The binder covered a patch of strands and loops on a CENP-V/GFA domain-containing protein from Alphaproteobacteria. Leucine, methionine and isoleucine side chains made part of this surface greasy, while charged residues and a largely polar loop at the end of the chain offered salt bridges and hydrogen bonds. All structures and binding effects described here were computed rather than measured.

The target sequence, possibly a single domain of the protein: MTNSESTDNDTTGGCLCGQVRYSFGGPPLLTAICHCRHCQRQSGSAFSIVAAVPAADFYLHGETRTFDDISDNGRPVARVFCPECGSPILSRIEPMPDMLLIKAGTLDDASILQPTIEVFCDLAFPFMPPLAGTERHGRSNI

The starting binder, a 71-residue miniprotein: NLPREQMLPSVRFALYFYERAAADPAPADDYLEFVLDYVEELLGEIEDPGMRAALEEMRRGLQAMLERNAQ

Backbone model:
């Protein structure tokens, strides 16, 4: 018997080395692409894709570490990652303690995500075309 | 008031935060100010009259909540 409170229908994910695992029920509130400089550096990529998930629906096992960052808008952002392999797992924004921004690249099956918003598009790498159909913002306060 | 499925994704996201604030008997000022800043940003970018009306109603509600907290 699995002791997990997750069900077979839960979305699952984890870090590269496997010591951090998580699950959440229900679809994300929103899936966004962020082109801000902090996301580029933290991901080591052109952008970060985040799925906004209520904290009450989220369960995590394993040990994480947090880097306390300040966003381009001056807001505290807790960037949570696996200390063993470095995988970025999620971010928390101080005013929204009940919402987690899950890094899409750590999902076991990220194909279930539908990004609908791109933010900080003014900072997008010039060789990255926009994703079709997204609501685009040059900057963002989130 | 527009149905959620007719709202832009950004406006639906703002509505989520607004509804959480409205349901909280004592929402924190920094939370309210964050949501208000987001609503103001969207009002500066969005021209659709229906979206604007929804955002303006949220702005009025958030301002009223901040005024109550200041008593």
């Amino acid at each position: 018997m699995t002791n997990s409170e997750s069900t077979d229908n839960d979305t699952t994910g984890g870090c590269l080395c496997g010591q951090v695992r998580y699950s959440f029920g229900g679809p994300p509130l929103l899936t966004a692409i962020c082109h801000c400089r902090h996301c580029q550096r933290q991901s080591g990529s052109a952008f970060s894709i985040v799925a906004a998930v209520p904290a009450a629906d989220f369960y995590l096992h394993g040990e994480t570490r947090t880097f306390d960052d300040i966003s381009d808008n001056g807001r505290p952002v807790a960037r949570v990652f696996c200390p063993e392999c470095g995988s970025p797992i999620l971010s928390r924004i101080e005013p929204m303690p009940d919402m987690l921004l899950i890094k899409a690249g750590t999902l076991d099956d990220a194909s279930i995500l539908q990004p609908t918003i791109e933010v900080f598009c003014d900072l997008a790498f010039p060789f990255m075309p926009p994703l079709a159909g997204t609501e685009r913002h040059g900057r963002s306060n989130i | 008031n527009l149905p959620r499925e007719q709202m832009l994704p950004s406006v639906r996201f703002a509505l989520y935060f607004y509804e959480r604030a409205a349901a909280d008997p004592a929402p924190a000022d920094d939370y309210l100010e964050f949501v208000l800043d987001y609503v103001e940003e969207l009002l500066g970018e969005i021209e659709d009259p229906g979206m604007r009306a929804a955002l303006e109603e949220m702005r009025r509600g958030l301002q009223a909540m901040l005024e109550r907290n200041a008593q």

In the binder's first helix, F13 lay against target L30, A52, M99 and I142, Y16 against target L29, and F17 against target M96 and M99. At one end of this hydrophobic stretch, binder S10 hydrogen-bonded to target E135, and at the other, binder R20 formed a salt bridge with target D98. The second helix placed F34 on target R75, P95, M96 and I142, paired D37 with target R75, and reached the target's terminal loop through Y38, E41 and E45. Each candidate was made from, and compared with, the best design so far, called the parent sequence.

E41Q left computed binding essentially unchanged. The glutamate in the second helix had rested on target S140 and N141 and hydrogen-bonded to the N141 backbone. Glutamine, similar in shape but neutral, kept those contacts and added a hydrogen bond to N141. Trading the charge for that bond apparently brought no net benefit, and the starting design remained the parent sequence.

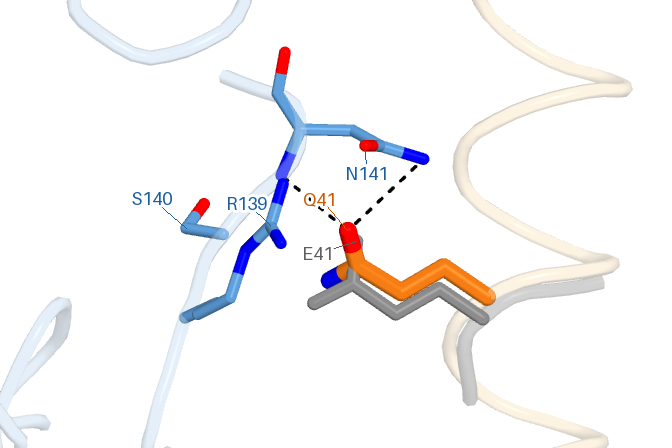
E41Q beside target R139, S140 and N141, with the old side chain in gray, the new one in orange and target residues in blue. Only one of the repeated predictions is pictured each time, with dashes for its possible hydrogen bonds; only those that persist from model to model count as bonds in the text.

S10Y was predicted to be severely damaging. Serine, near the start of the first helix, had hydrogen-bonded to target E135 through both its backbone and its side chain. With tyrosine there, the binder could not be placed reliably on the target. Both residues carry a hydroxyl, but tyrosine holds it at the end of a bulky ring, which plausibly did not fit such a close approach.

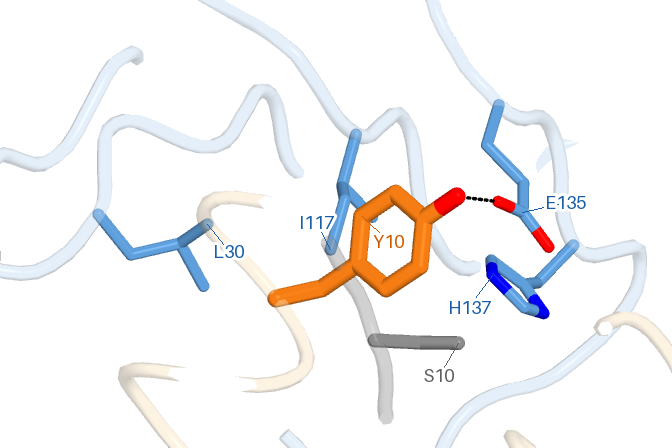
S10Y with target L30, I117, E135 and H137.

With E41F/G50A, computed binding went up. Phenylalanine gave up the hydrogen bond to the target N141 backbone but spread across target H137, R139, S140 and N141, showing how even a polar loop can offer a surface for a flat ring. Elsewhere, binder F13 gained target L29, and binder Y38 lost target I142. Position 50, in the third helix, had no lasting target contact before or after, although alanine generally stabilizes helices relative to glycine. This candidate alone could not divide the credit, and both substitutions entered the parent sequence.

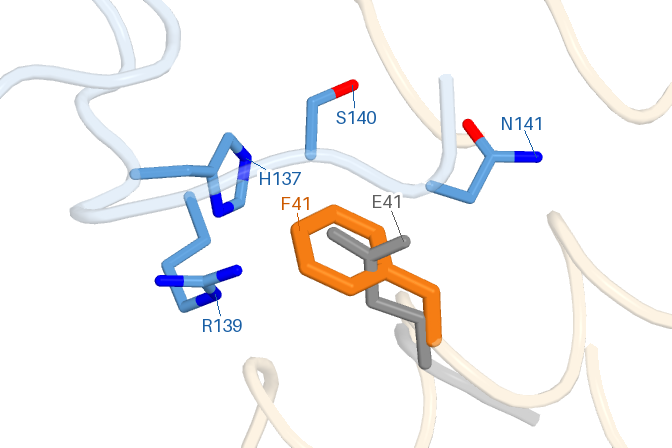
E41F with target H137, R139, S140 and N141.

F41Q was inferior by the score to this new parent sequence. Glutamine touched and hydrogen-bonded to target N141 but no longer covered H137, R139 or S140. Binder F13 and Y38 picked up contact with target I142 without making good the loss. Since binder A50 stayed in place, the comparison suggested that the ring itself was useful in this background.

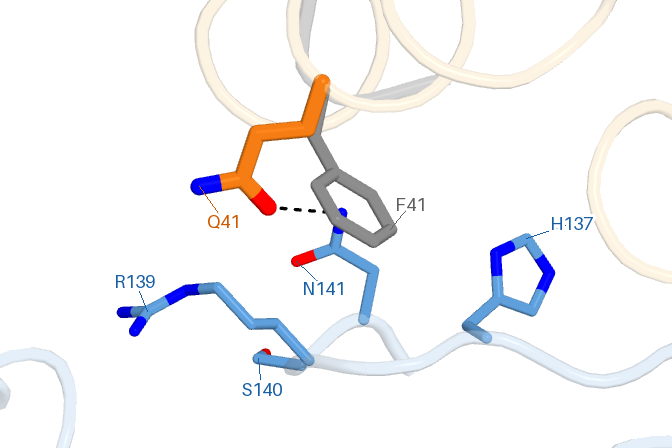
F41Q beside target H137, R139, S140 and N141.

F41N was predicted to impair binding. Asparagine, a carbon shorter than glutamine, kept no persistent contact with the target loop that phenylalanine had covered, and binder F13 lost target L29. The side chain was probably too short to reach across from the second helix, and F41 was retained.

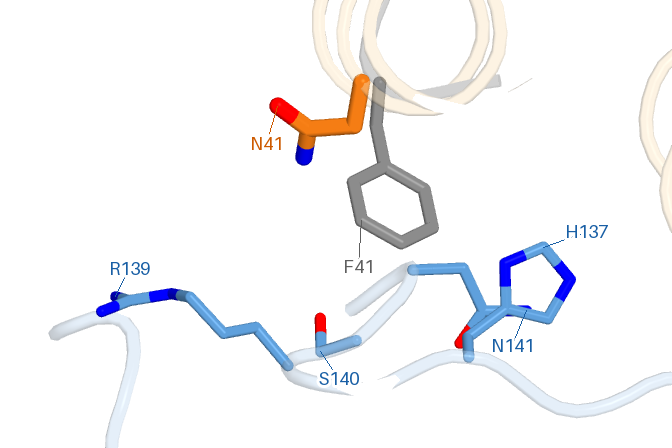
F41N beside target H137, R139, S140 and N141.

E45H lowered computed binding. The glutamate, late in the second helix, had both leaned on target H137 and hydrogen-bonded to it, whereas histidine only grazed it. Binder F13 also came away from target L29. A flexible carboxylate is a good hydrogen-bond acceptor, and it seemed a better partner for the target's histidine than another imidazole ring.

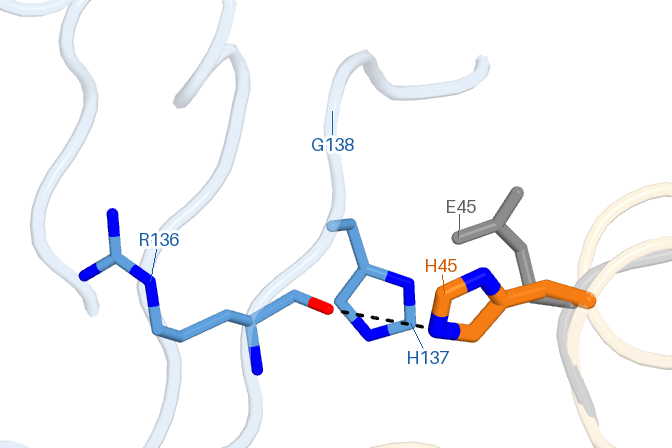
E45H with target R136, H137 and G138.

The pair R20Y/F41L was predicted to be damaging. In the first helix, tyrosine replaced the salt bridge to target D98 with a hydrogen bond and packing. In the second, leucine kept target S140 and N141 but missed H137 and R139. Binder F34 exchanged target I93 for N141, and binder F13 lost target L29. Either the missing charge pair or the reduced coverage of the loop could have been responsible.

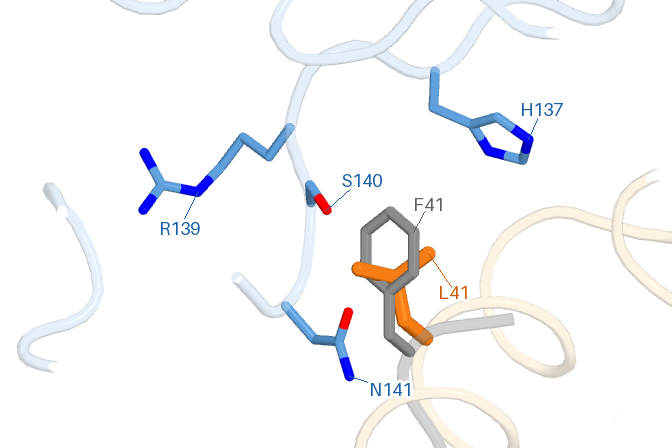
F41L with target H137, R139, S140 and N141.

Y38A was predicted to be tolerated, with no clear change in binding. In the parent sequence, this second-helix tyrosine lay against target N141, which alanine scarcely reached. Removing a whole ring at so little cost implied that the contact contributed little, a reminder that a residue can sit at an interface without carrying it. With no gain, the substitution was not kept.

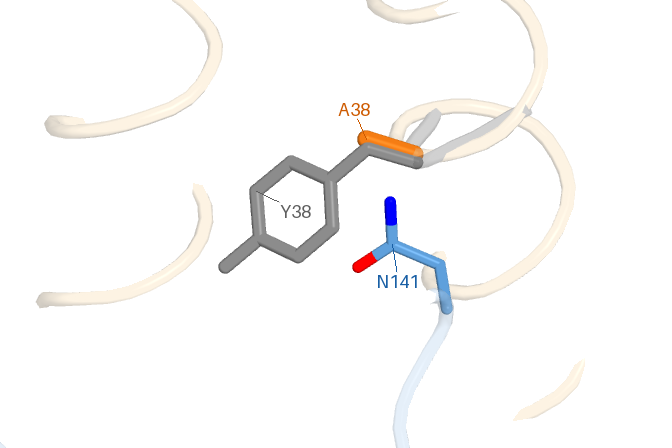
Y38A beside target N141.

Computed binding went down with L8K/L42T. In the loop before the first helix, lysine lay against target E135 as leucine had, forming no salt bridge despite the opposite charges. Threonine in the second helix lost leucine's faint contact with target H137, while binder F13 and F34 lost target L29 and I93, respectively. Threonine's lower helix propensity may have mattered, but neither substitution was tested alone.

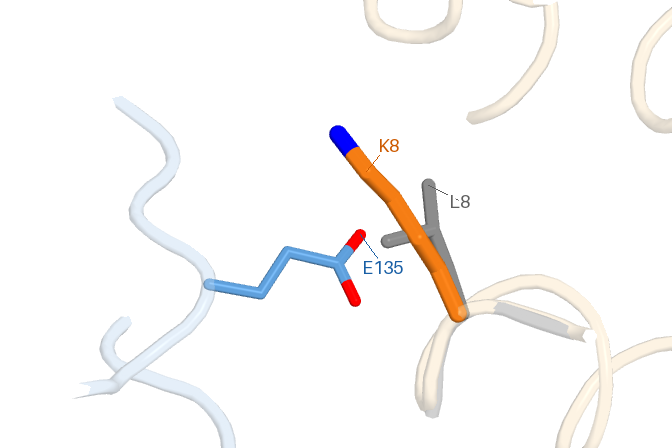
L8K beside target E135.

Y16I/F34W came out inferior by the score. Isoleucine in the first helix still met target L29. Tryptophan in the second kept phenylalanine's contacts with target R75, P95, M96 and I142 but lost I93, so the larger ring found no new partner. These modest changes did not reveal which substitution was at fault.

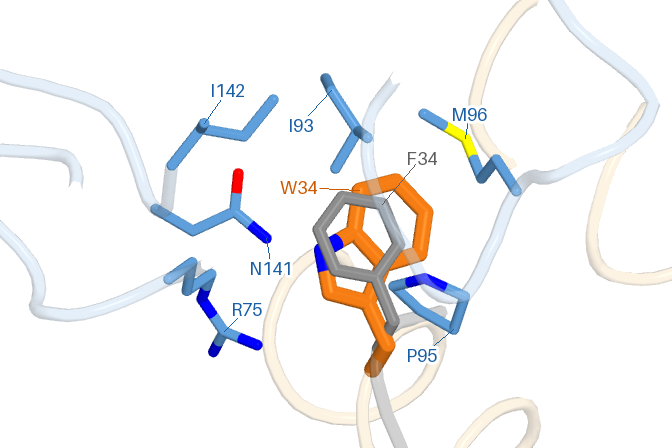
F34W with target R75, I93, P95, M96, N141 and I142.

Together, L8A/F41Q were predicted to impair binding. Alanine in the binder's loop only brushed target E135, where leucine had packed. Glutamine hydrogen-bonded to the target backbone at R139 and N141 and lay against S140 and N141, but it left H137 uncovered. Binder F13 also lost target L29. Because F41Q alone had already lowered computed binding, the cost of L8A remained uncertain.

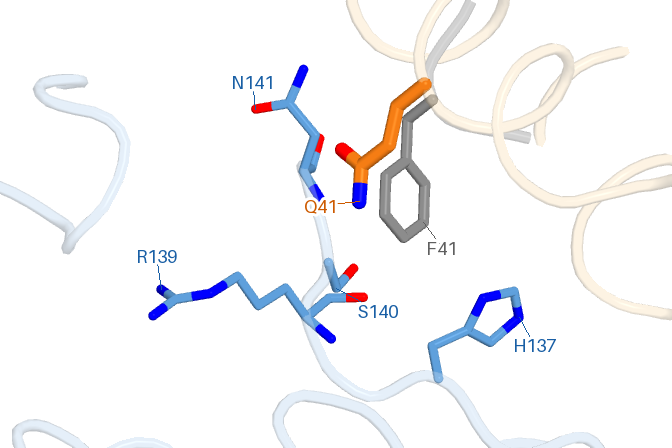
F41Q, from the L8A/F41Q candidate, with target H137, R139, S140 and N141.

F34V was predicted to improve binding. Valine kept target R75, P95 and M96 while releasing I93 and I142, and new contacts appeared around it: binder F13 reached target I142, binder D30 settled on target P95, and binder D37 gained a backbone hydrogen bond with target N141. A smaller hydrophobic side chain plausibly let the second helix seat more closely, so that its neighbors gained more than it gave up. V34 joined F41 and A50 in the parent sequence.

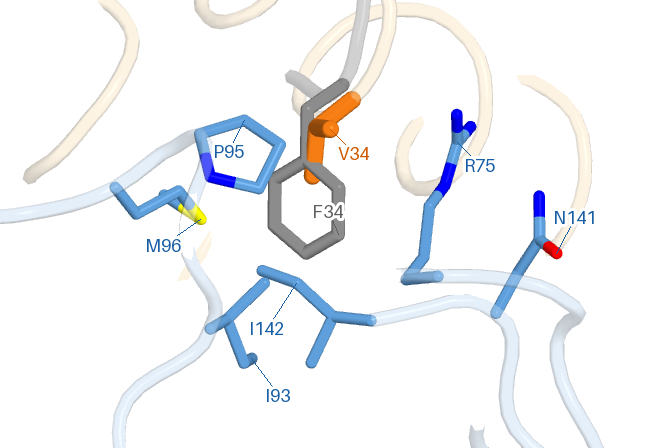
F34V with target R75, I93, P95, M96, N141 and I142.

D30Y sent computed binding sharply down. Tyrosine touched target P95 just as the second-helix aspartate had, but binder F13 lost target I142 and binder V34 lost target M96. The added bulk may have propped the binder away from the hydrophobic surface, undoing the fit that had come with valine.

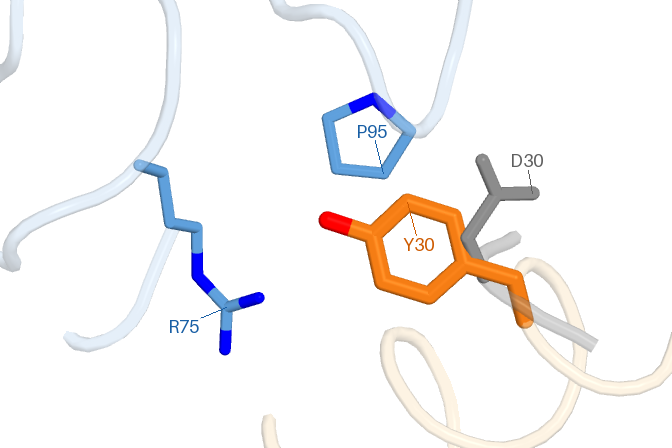
D30Y with target R75 and P95.

F41Q/E47K was about level with the parent sequence by the score and was not adopted. Of the ring's partners, glutamine kept only target S140, and binder D37 lost its backbone hydrogen bond with target N141. Position 47, in a binder loop, had no stable target contact with either charge. The contacts did not explain why losing F41 was now tolerated, although V34 may have made the interface less dependent on it.

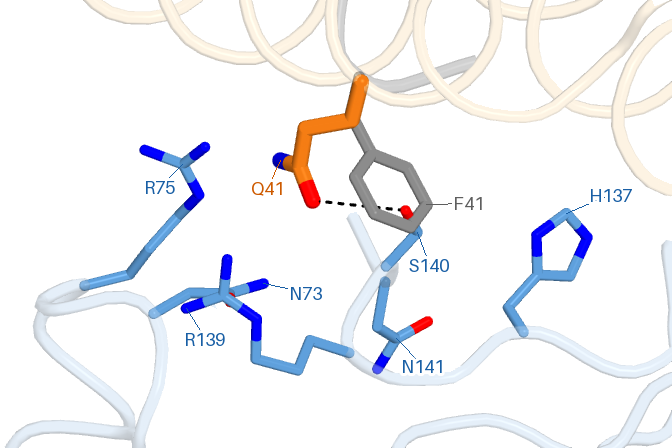
F41Q with target N73, R75, H137, R139, S140 and N141.

With F41Q/I46L, computed binding held roughly steady. Glutamine again touched only target S140, and the bond between binder D37 and target N141 was again missing. Leucine, in the loop after the second helix, lightly contacted target E135 and H137, while binder E45 gained a hydrogen bond to target S140. These additions may have offset the losses, but the parent sequence stayed as it was.

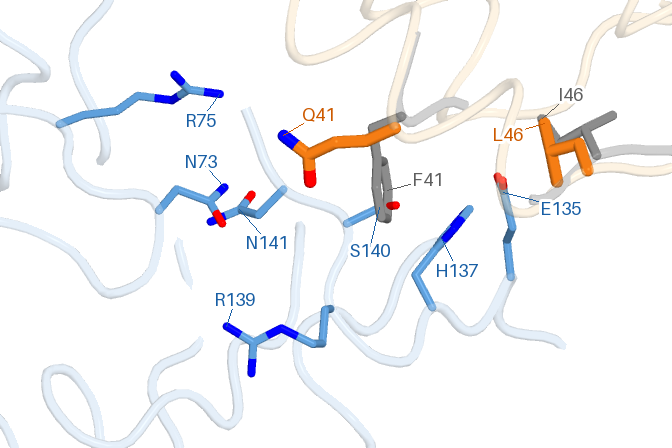
F41Q/I46L with target N73, R75, E135, H137, R139, S140 and N141.

P9S/E33Y was far inferior by the score. Proline, at the start of the first helix, had rested on target T116, whereas the second-helix glutamate had made no consistent target contact. The candidate yielded no trustworthy bound arrangement, so new contacts could not be read. Losing a rigid proline next to binder S10 might have loosened that end of the interface, but the tyrosine could not be ruled out as the cause.

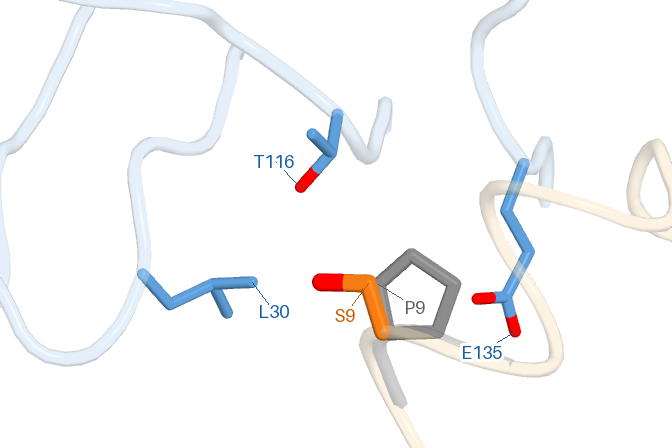
P9S, superimposed on the parent sequence's pose, with target L30, T116 and E135.

L8P/F41Q was predicted to be tolerated, without an advantage that would carry it forward. Proline in the binder's loop kept only a trace of leucine's contact with target E135. Glutamine lost target H137 but lay on S140 and N141 and hydrogen-bonded to the backbone of R139 and N141. Once more, glutamine appeared able to stand in for the ring when V34 was present, though it was never tested alone in that background.

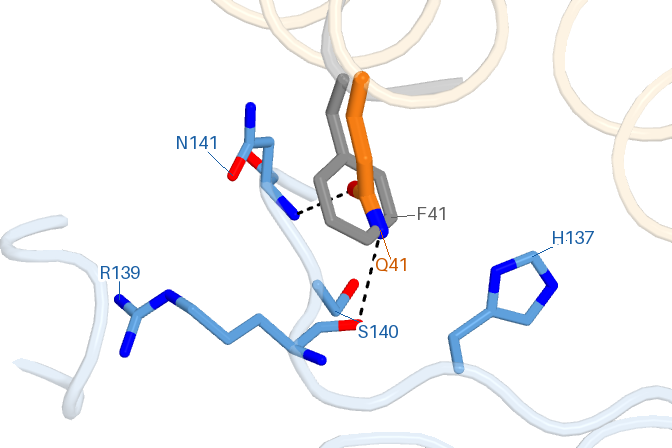
F41Q, from the L8P/F41Q candidate, with target H137, R139, S140 and N141.

F17Y was predicted to impair binding greatly. The first-helix phenylalanine had sat among target M96, M99 and I142. Tyrosine kept both methionines and touched target L29, but lost I142. The only chemical difference was a hydroxyl, which is costly to bury without a hydrogen-bond partner and probably shifted the ring within this nonpolar site.

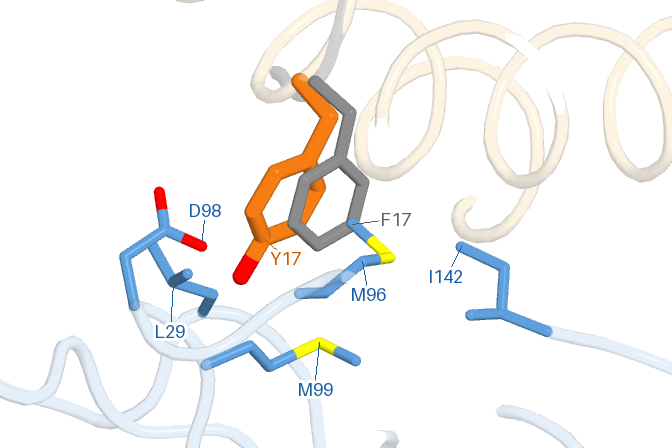
F17Y with target L29, M96, D98, M99 and I142.

The best design overall carried F34V/E41F/G50A and was far superior to the starting binder by the score, with a confidently predicted interface.

Its sequence: NLPREQMLPSVRFALYFYERAAADPAPADDYLEVVLDYVEFLLGEIEDPAMRAALEEMRRGLQAMLERNAQ

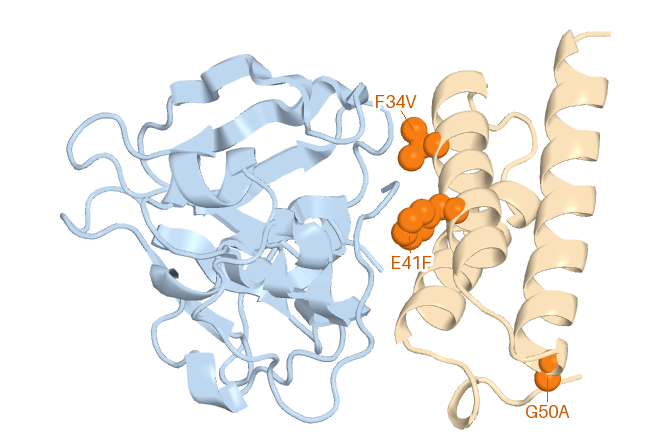
The whole final complex, with the target in pale blue, the binder in pale orange and the side chains that differ from the start as orange spheres.

The predictions favored a binder whose first helix laid aromatic side chains on the hydrophobic surface of target L29, L30, A52, M96, M99 and I142. Binder F13, Y16 and F17 filled this role, and position 17 strongly preferred a ring without a hydroxyl. F13 was never varied, so its importance rested on contacts alone. At the start of that helix, a small hydrogen-bonding serine at position 10 suited target E135. Binder P9 on target T116 and binder R20 opposite target D98 looked worth keeping, although each was changed only alongside another substitution.

Along the second helix, the predictions favored compact side chains at positions 30 and 34 near target P95, with valine preferred to phenylalanine at 34. Binder D37, also never varied, supplied a salt bridge to target R75, and glutamate at binder position 45 suited target H137. Phenylalanine at binder position 41 covered the target's terminal loop and was never bettered, although candidates with glutamine matched it once V34 was present. Binder Y38 appeared dispensable. The changes most clearly to avoid were added bulk at binder positions 10 and 30 and a polar tip on the ring at 17.